Scientist: The surface our nanobody covers on this target, a phage protein, is made of helices and neighboring loops, with exposed hydrophobic side chains among polar and charged ones.

The target is: MTETEVFKFEKIQSQIDGIYKEIGLLSRKSPNDAVNKFKLKFINQLLIDANGLLTEDYKPLQGFDSFDDDDLPTNSDVTMIFEQYLNCLEKLRSDNITTKDYEHGWFWIVDGEASSIKTIKPKKLNIK

The starting binder is: QWQLVESGGGLVQAGGSLRLSCTASGFTFSNTFFGWYRQTAGNEREWVAFIFISGITIYADSVKGRFTISRDNAKNTVYLQMNSLKPEDTAVYYCAAEAFDVSDGRISFQHYWGQGTPVTVSS

Folding the sequences together gives this model.
Amino acid sequence: MTETEVFKFEKIQSQIDGIYKEIGLLSRKSPNDAVNKFKLKFINQLLIDANGLLTEDYKPLQGFDSFDDDDLPTNSDVTMIFEQYLNCLEKLRSDNITTKDYEHGWFWIVDGEASSIKTIKPKKLNIK
Amino acid sequence: QWQLVESGGGLVQAGGSLRLSCTASGFTFSNTFFGWYRQTAGNEREWVAFIFISGITIYADSVKGRFTISRDNAKNTVYLQMNSLKPEDTAVYYCAAEAFDVSDGRISFQHYWGQGTPVTVSS
């Protein structure tokens, strides 16, 4: 990945994670309420962006790009689909980060080499 | 506890049809997501179709227009209607359930698999 691609990846992963947490809390209180039309537009853009980052081997759902404009997904539907994408994004991140000798922490691999861009250690994934 | 039991698999000629059933028990059907996956020998499981709580259905490109997922909440059953079958559809088909819980501000997912039902499509 290039340096520019790493920053794009981190932005998209952070935005999906933020919406996932918000919609996940709504799923406890109002699991079957449809997301509003403006939220759906933003959710769909994040799905499109995530599918653009994920190669075929990392995609969770081959043949799914986003919800249709006329779809009315619930808070629970969005929570479930975003869980799938967050797991795949984390797998891609985990495959593109490494440690360095004599330095603490984890770093992105940029253009095949360990970079100065810090990140967190790989997360444990509940993937079957 | 929970159960996912698939049925309806078998041998069929190319161009034929099969309907798979998955009887689910121990799940809150209105709050559980269901799907179908398939697996050929030596390969990873491949997603086929998914049905959302909203009733939205999504399909893999390889089966769009030929397969239809549906559910009957009164019978606790999920169906996969497979039409225009091809030899490349030969696989073991698995019913899957996705259940999640939100407790103490934390979201957790559990994935459940049936035992699988074999489908063979001869040319």
């Amino acid at each position: 990945m290039t340096e520019t691609e790493v920053f794009k990846f981190e932005k998209i992963q952070s935005q999906i994670d933020g919406i996932y947490k918000e919609i996940g809390l709504l799923s406890r209180k109002s699991p079957n309420d449809a997301v509003n039309k403006f939220k759906l537009k933003f959710i769909n853009q994040l799905l499109i962006d995530a599918n653009g980052l994920l190669t075929e081997d990392y995609k969770p759902l081959q043949g799914f790009d986003s919800f249709d404009d006329d779809d009315l997904p619930t808070n629970s539907d969005v929570t479930m689909i975003f869980e799938q994408y967050l797991n795949c994004l984390e797998k891609l991140r985990s495959d593109n980060i490494t440690t360095k000798d004599y330095e603490h922490g984890w770093f992105w691999i940029v253009d095949g080499e360990a970079s100065s861009i810090k990140t967190i250690k790989p997360k444990k994934l509940n993937i079957k | 506890q929970w159960q996912l039991v698939e049925s309806g698999g078998g041998l069929v000629q190319a161009g034929g049809s099969l309907r798979l059933s998955c009887t689910a028990s121990g799940f809150t059907f209105s709050n559980t997501f269901f799907g179908w996956y398939r697996q050929t020998a030596g390969n990873e499981r491949e997603w086929v179709a998914f049905i959302f709580i909203s009733g939205i259905t999504i399909y893999a490109d390889s089966v769009k227009g030929r397969f239809t997922i549906s559910r009957d909440n009164a019978k606790n059953t999920v169906y996969l209607q497979m039409n225009s079958l091809k030899p490349e559809d030969t696989a073991v088909y698995y019913c899957a359930a996705e259940a999640f819980d939100v407790s103490d501000g934390r979201i957790s997912f559990q994935h459940y698999w049936g035992q699988g039902t074999p489908v063979t499509v001869s040319s």

Colleague: All contacts and outcomes here are predicted from modeled complexes, not measured. Numbering is sequential along each chain, with no antibody scheme.

Scientist: Take binder phenylalanine 33 to histidine, valine 102 to tyrosine and phenylalanine 109 to leucine. On the target, Phe33 touches Ser76, Asp77 and Met80; Val102 meets Arg28; and Phe109 contacts Thr79, Met80, Glu83 and Asn126. Does this damage binding?

Colleague: It doesn't; predicted binding improves, making this the current lead. His33 keeps its packing and adds hydrogen bonds to target Ser76, Tyr102 adds target Ser27, and Leu109 retains only Glu83. The new bonds may help, but this mutant cannot separate the replacements.

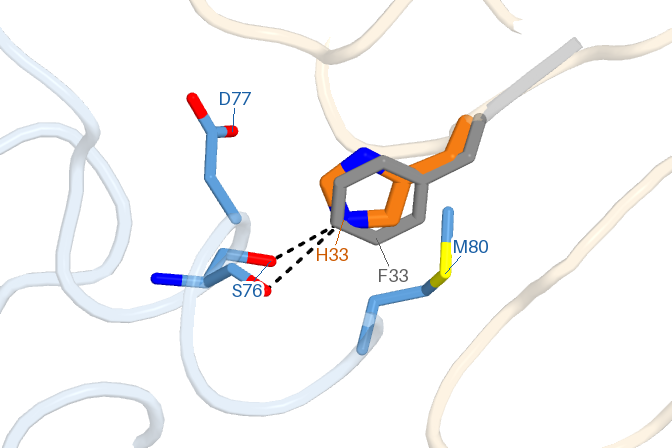
Phenylalanine 33 to histidine beside target Ser76, Asp77 and Met80, with the old side chain gray, the new orange and the target blue. Dashes in these pictures mark polar contacts in a single prediction; the text goes by what most predictions agree on, which may be fewer bonds.

Scientist: Binder Phe52 rests against target Phe67, Asp77, Met80 and Ile81. Is phenylalanine 52 to tryptophan expected to increase affinity?

Colleague: No; a large decrease is expected. Trp52 keeps those neighbors and adds target Phe64, so the contacts don't explain it. Perhaps the larger ring crowds the site.

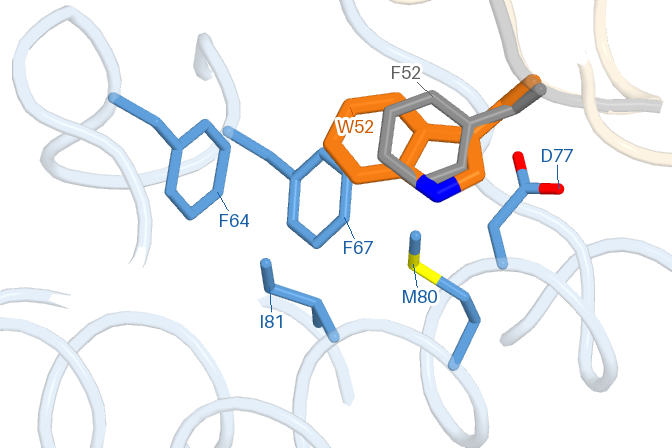
Phenylalanine 52 to tryptophan near target Phe64, Phe67, Asp77, Met80 and Ile81.

Scientist: Binder Ile107 touches target Tyr20 and Gly24. Is isoleucine 107 to methionine beneficial, detrimental or neutral?

Colleague: Neutral, by prediction, so isoleucine stays. Methionine trades target Tyr20 for Thr79, plausibly an even exchange of packing.

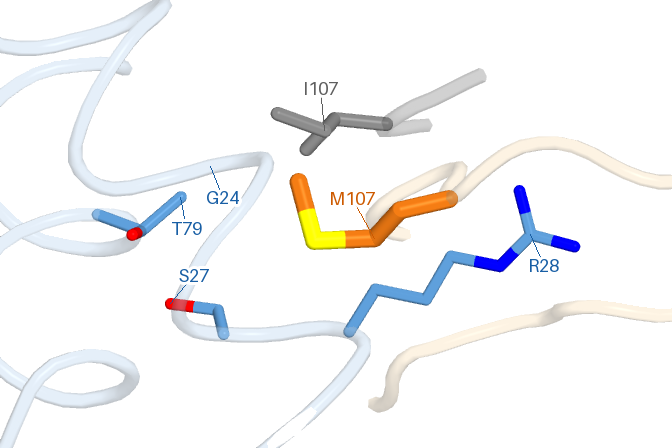
Isoleucine 107 to methionine, overlaid near target Gly24 and Thr79.

Scientist: Binder Ile56 lies against target Phe67, Asp71 and Pro73, while Tyr59 grazes Gln62 and Gly63. Is binding better with isoleucine 56 to asparagine and tyrosine 59 to leucine?

Colleague: No, it is predicted to be worse. Asn56 only brushes target Leu72, Pro73 and Asp77, and Leu59 stays marginal. Lost hydrophobic packing at 56 is a possible cause.

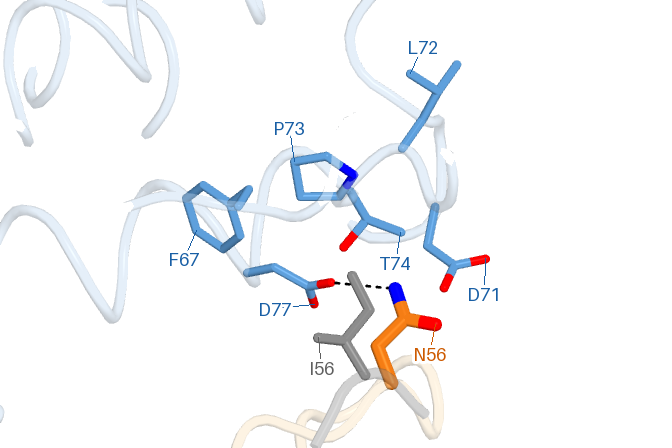
Isoleucine 56 to asparagine near target Phe67, Asp71 and Pro73.

Scientist: Would phenylalanine 52 to leucine make the binder better? That ring still touches target Phe67, Asp77, Met80 and Ile81.

Colleague: Probably, yes; this becomes the current lead. Leu52 touches only Asp77, while binder Asn31 hydrogen-bonds to target Asn32, and the Ile53 backbone to Asp77. Both bonds also appear with tryptophan, so reduced bulk seems the likelier explanation.

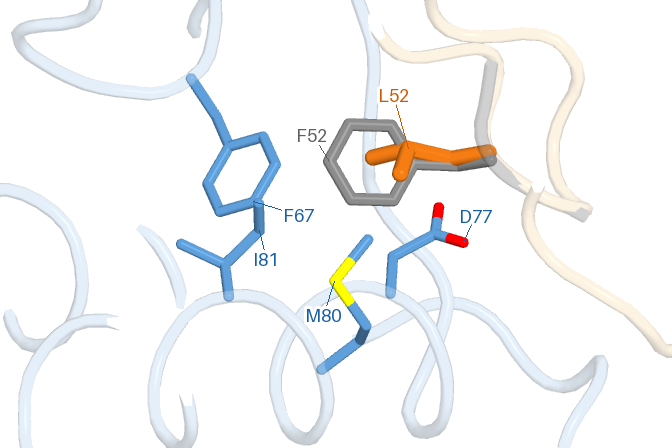
Phenylalanine 52 to leucine near target Phe67, Asp77, Met80 and Ile81.

Scientist: Binder Phe100 contacts target Thr79 and Met80, and His111 skims Gln84 and Lys128. True or false: phenylalanine 100 to leucine with histidine 111 to threonine weakens binding.

Colleague: False, modeled binding strengthens, and both join the current lead. Leu100 meets target Ser76 and Thr79. Target Lys128 now lies against Thr111, hydrogen-bonds to binder Tyr37 and forms a salt bridge with binder Glu98. The smaller pair may let those partners approach.

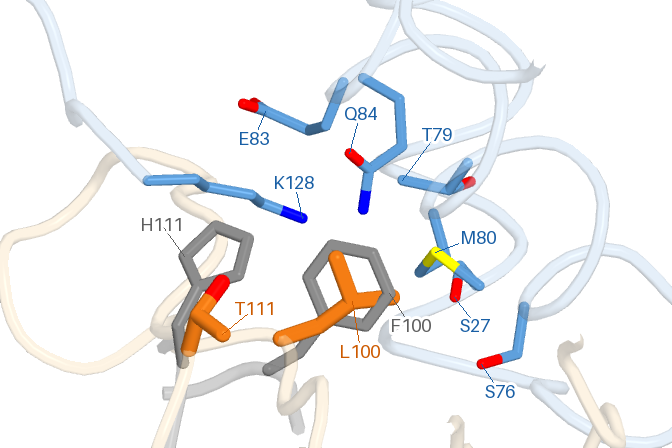
Phenylalanine 100 to leucine and histidine 111 to threonine near target Ser76, Thr79 and Lys128.

Scientist: Binder His33 bonds to target Ser76 and touches Asp77 and Met80; Ile58 meets target Phe64. Assess whether histidine 33 to phenylalanine with isoleucine 58 to tyrosine damages binding.

Colleague: It does; predicted binding suffers badly. Tyr58 gains target Phe67 and a hydrogen bond to Asp71, but Phe33 cannot hydrogen-bond to Ser76. Either replacement could contribute.

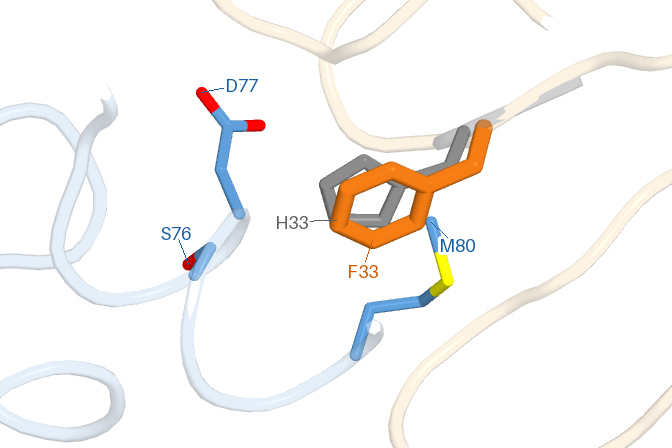
Histidine 33 to phenylalanine beside target Ser76, Asp77 and Met80.

Scientist: Binder Tyr102 lies along target Ser27 and Arg28, hydrogen-bonding to the serine. Should tyrosine 102 to phenylalanine raise affinity?

Colleague: No; little change is expected, and tyrosine stays. Phe102 loses the bonds but keeps the packing, suggesting the ring matters more than its hydroxyl.

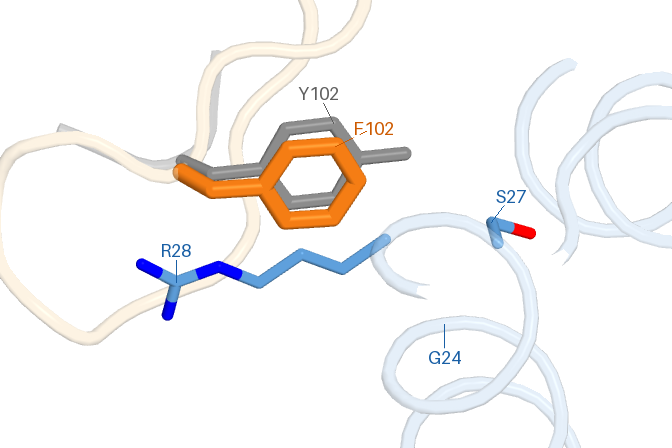
Tyrosine 102 to phenylalanine near target Gly24, Ser27 and Arg28.

Scientist: Choose beneficial, detrimental or neutral for isoleucine 56 to tyrosine, tyrosine 102 to tryptophan and leucine 109 to tryptophan. Their present target partners are, respectively, Asp71 and Pro73; Ser27 and Arg28; and Met80, Glu83 and Gln84.

Colleague: Detrimental, the predictions say. Tyr56 hydrogen-bonds to target Asp68, and Trp109 to Thr79 and Glu83. However, Trp102 loses Ser27, and binder Ile53 and Ser54 lose their backbone bonds to target Asp77. The combined bulk may shift the binder.

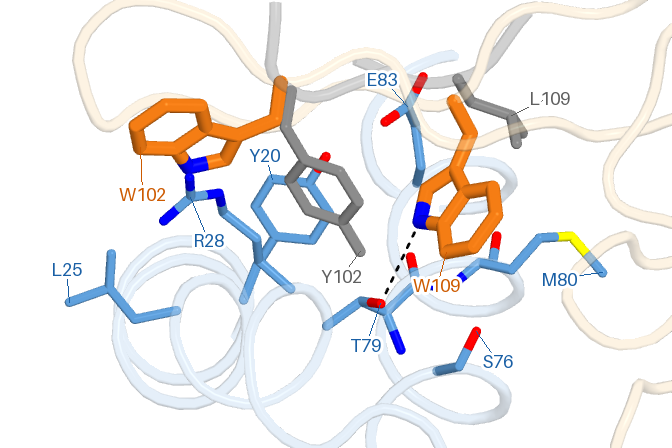
Leucine 109 and tyrosine 102, each to tryptophan, near target Arg28, Thr79 and Glu83.

Scientist: Is binding better with histidine 33 to phenylalanine alone, replacing the ring that bonds to target Ser76?

Colleague: No, worse in the model. Phe33 covers the same target residues, Ser76, Asp77 and Met80, without the hydrogen bonds. This isolates histidine's value, which probably lies in its polar ring.

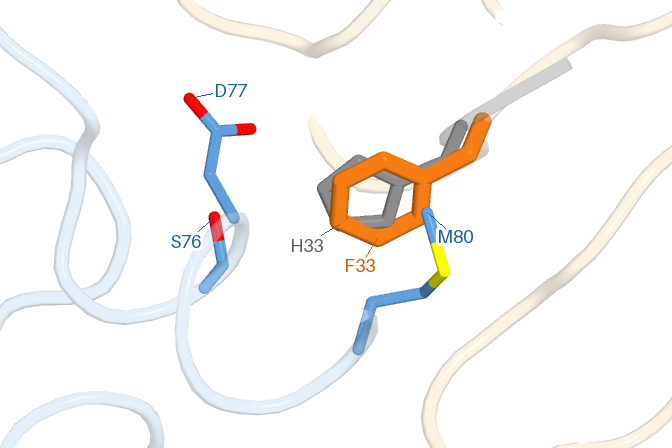
Histidine 33 to phenylalanine against target Ser76, Asp77 and Met80.

Scientist: Would histidine 33 to phenylalanine, leucine 52 to tryptophan and tyrosine 102 to isoleucine improve the binder? Their target partners include Ser76, Asp77 and Ser27, respectively.

Colleague: Probably not; it looks far worse. The model cannot place this mutant reliably, leaving its contacts unknown, though Phe33 and Trp52 each fare poorly as single replacements.

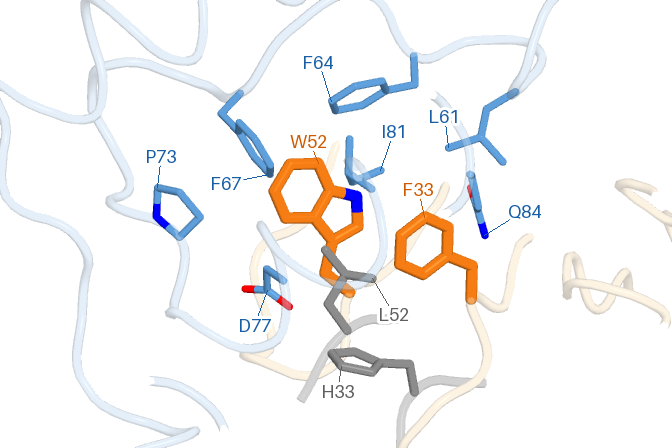
Leucine 52 to tryptophan and histidine 33 to phenylalanine, with target Phe67, Asp77 and Ile81.

Scientist: Binder Asn31 grazes target Asn32, Phe50 covers target Leu61, Met80 and Gln84, and Glu98 engages Met80, Gln84 and Lys128. True or false: asparagine 31 to serine, phenylalanine 50 to isoleucine and glutamate 98 to glycine together weaken binding.

Colleague: True, predicted binding is much weaker. Ser31 remains peripheral, Ile50 scarcely reaches Leu61 and Met80, and Gly98 has no lasting contact. Binder His33 also loses its bonds to target Ser76. Removing both aromatic packing and a salt bridge probably contributes.

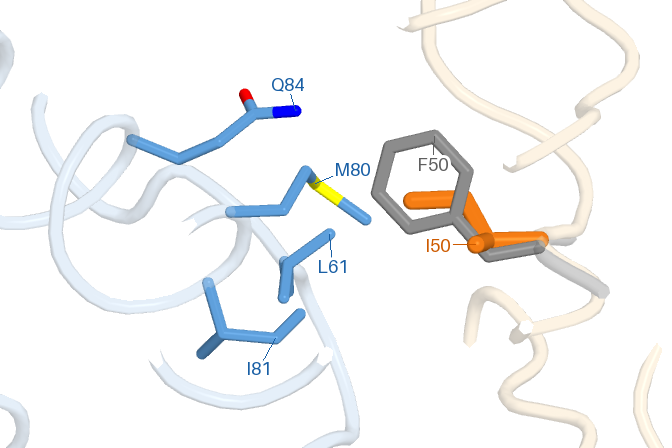
Phenylalanine 50 to isoleucine near target Leu61, Met80 and Gln84.

Scientist: Binder Leu52 touches target Asp77, and Leu109 meets target Met80, Glu83 and Gln84. Does leucine 52 to threonine with leucine 109 to phenylalanine damage binding?

Colleague: It does; computed binding suffers. Thr52 hydrogen-bonds to Asp77 and the Phe109 backbone to Glu83, while binder Tyr37 loses its bond to target Lys128 and Trp47 leaves target Leu61. These mixed changes give no clear cause.

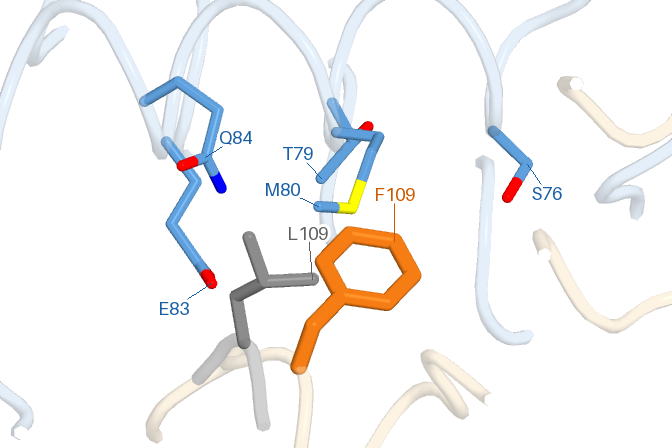
Leucine 109 to phenylalanine near target Thr79, Met80, Glu83 and Gln84.

Scientist: Binder Tyr59 skims target Gln62 and Gly63, while Tyr102 holds target Ser27 and Arg28. Is tyrosine 59 to phenylalanine with tyrosine 102 to arginine expected to increase affinity?

Colleague: No; a decrease is expected. Phe59 stays marginal, and Arg102 finds no stable partner, possibly because the positive charge of Arg28 repels it.

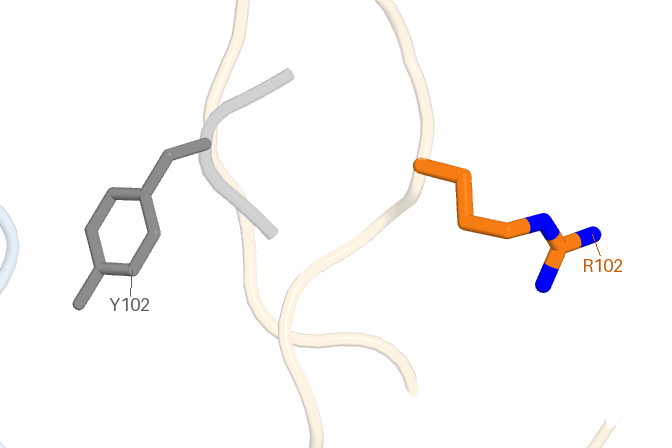
Tyrosine 102 to arginine, overlaid, with no target residue close enough to draw.

Scientist: Would phenylalanine 50 to valine, isoleucine 53 to glutamine and leucine 100 to arginine help? On the target, Phe50 covers Leu61, Met80 and Gln84; Ile53 contacts Ser76 and Asp77; and Leu100 touches Ser76 and Thr79.

Colleague: Probably not; the prediction is far worse. Gln53 gains hydrogen bonds to target Asn32 and Ser76, but Val50 hardly reaches Met80, Arg100 moves to target Arg28, and binder Glu98 loses its salt bridge. Those losses plausibly outweigh the gains.

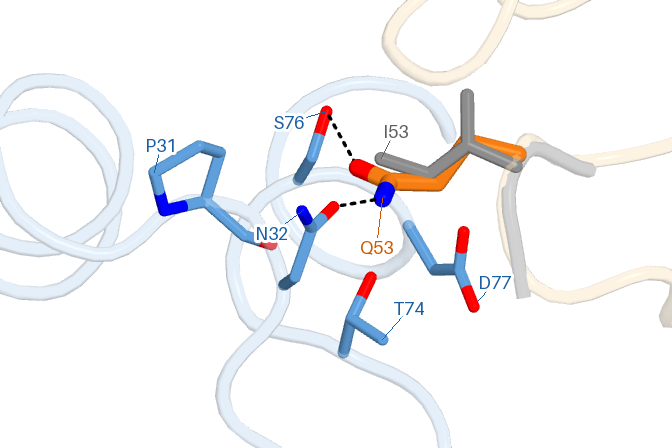
Isoleucine 53 to glutamine near target Asn32, Ser76 and Asp77.

Scientist: Which design is best overall?

Colleague: The current lead, carrying His33, Leu52, Leu100, Tyr102, Leu109 and Thr111. It is predicted to bind far better than the start, with a confidently modeled interface.

Its sequence is: QWQLVESGGGLVQAGGSLRLSCTASGFTFSNTHFGWYRQTAGNEREWVAFILISGITIYADSVKGRFTISRDNAKNTVYLQMNSLKPEDTAVYYCAAEALDYSDGRISLQTYWGQGTPVTVSS

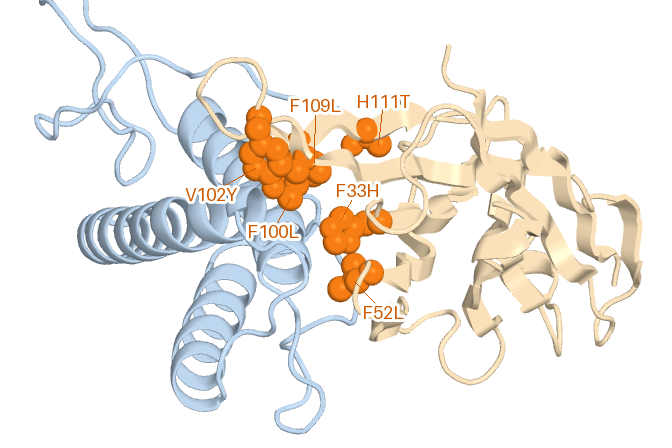
The whole complex, with the target pale blue, the binder pale orange and replaced side chains as orange spheres.

Scientist: What does this target want from a binder?

Colleague: The predictions favor histidine at binder position 33, hydrogen-bonding to target Ser76, and leucine over an aromatic ring at 52, with 53 and 54 bonding to target Asp77. Tyrosine or phenylalanine at 102 suits target Ser27 and Arg28, and 107 accepts isoleucine or methionine.

With less certainty, because these replacements come in groups, they favor an aromatic ring at 50 over target Leu61 and Met80, aliphatic side chains at 56, 100 and 109, and binder Tyr37, Glu98 and Thr111 around target Lys128. They argue against phenylalanine at 33, tryptophan at 52, arginine near target Arg28, and added bulk that gains contacts at the expense of the bonds to Asp77.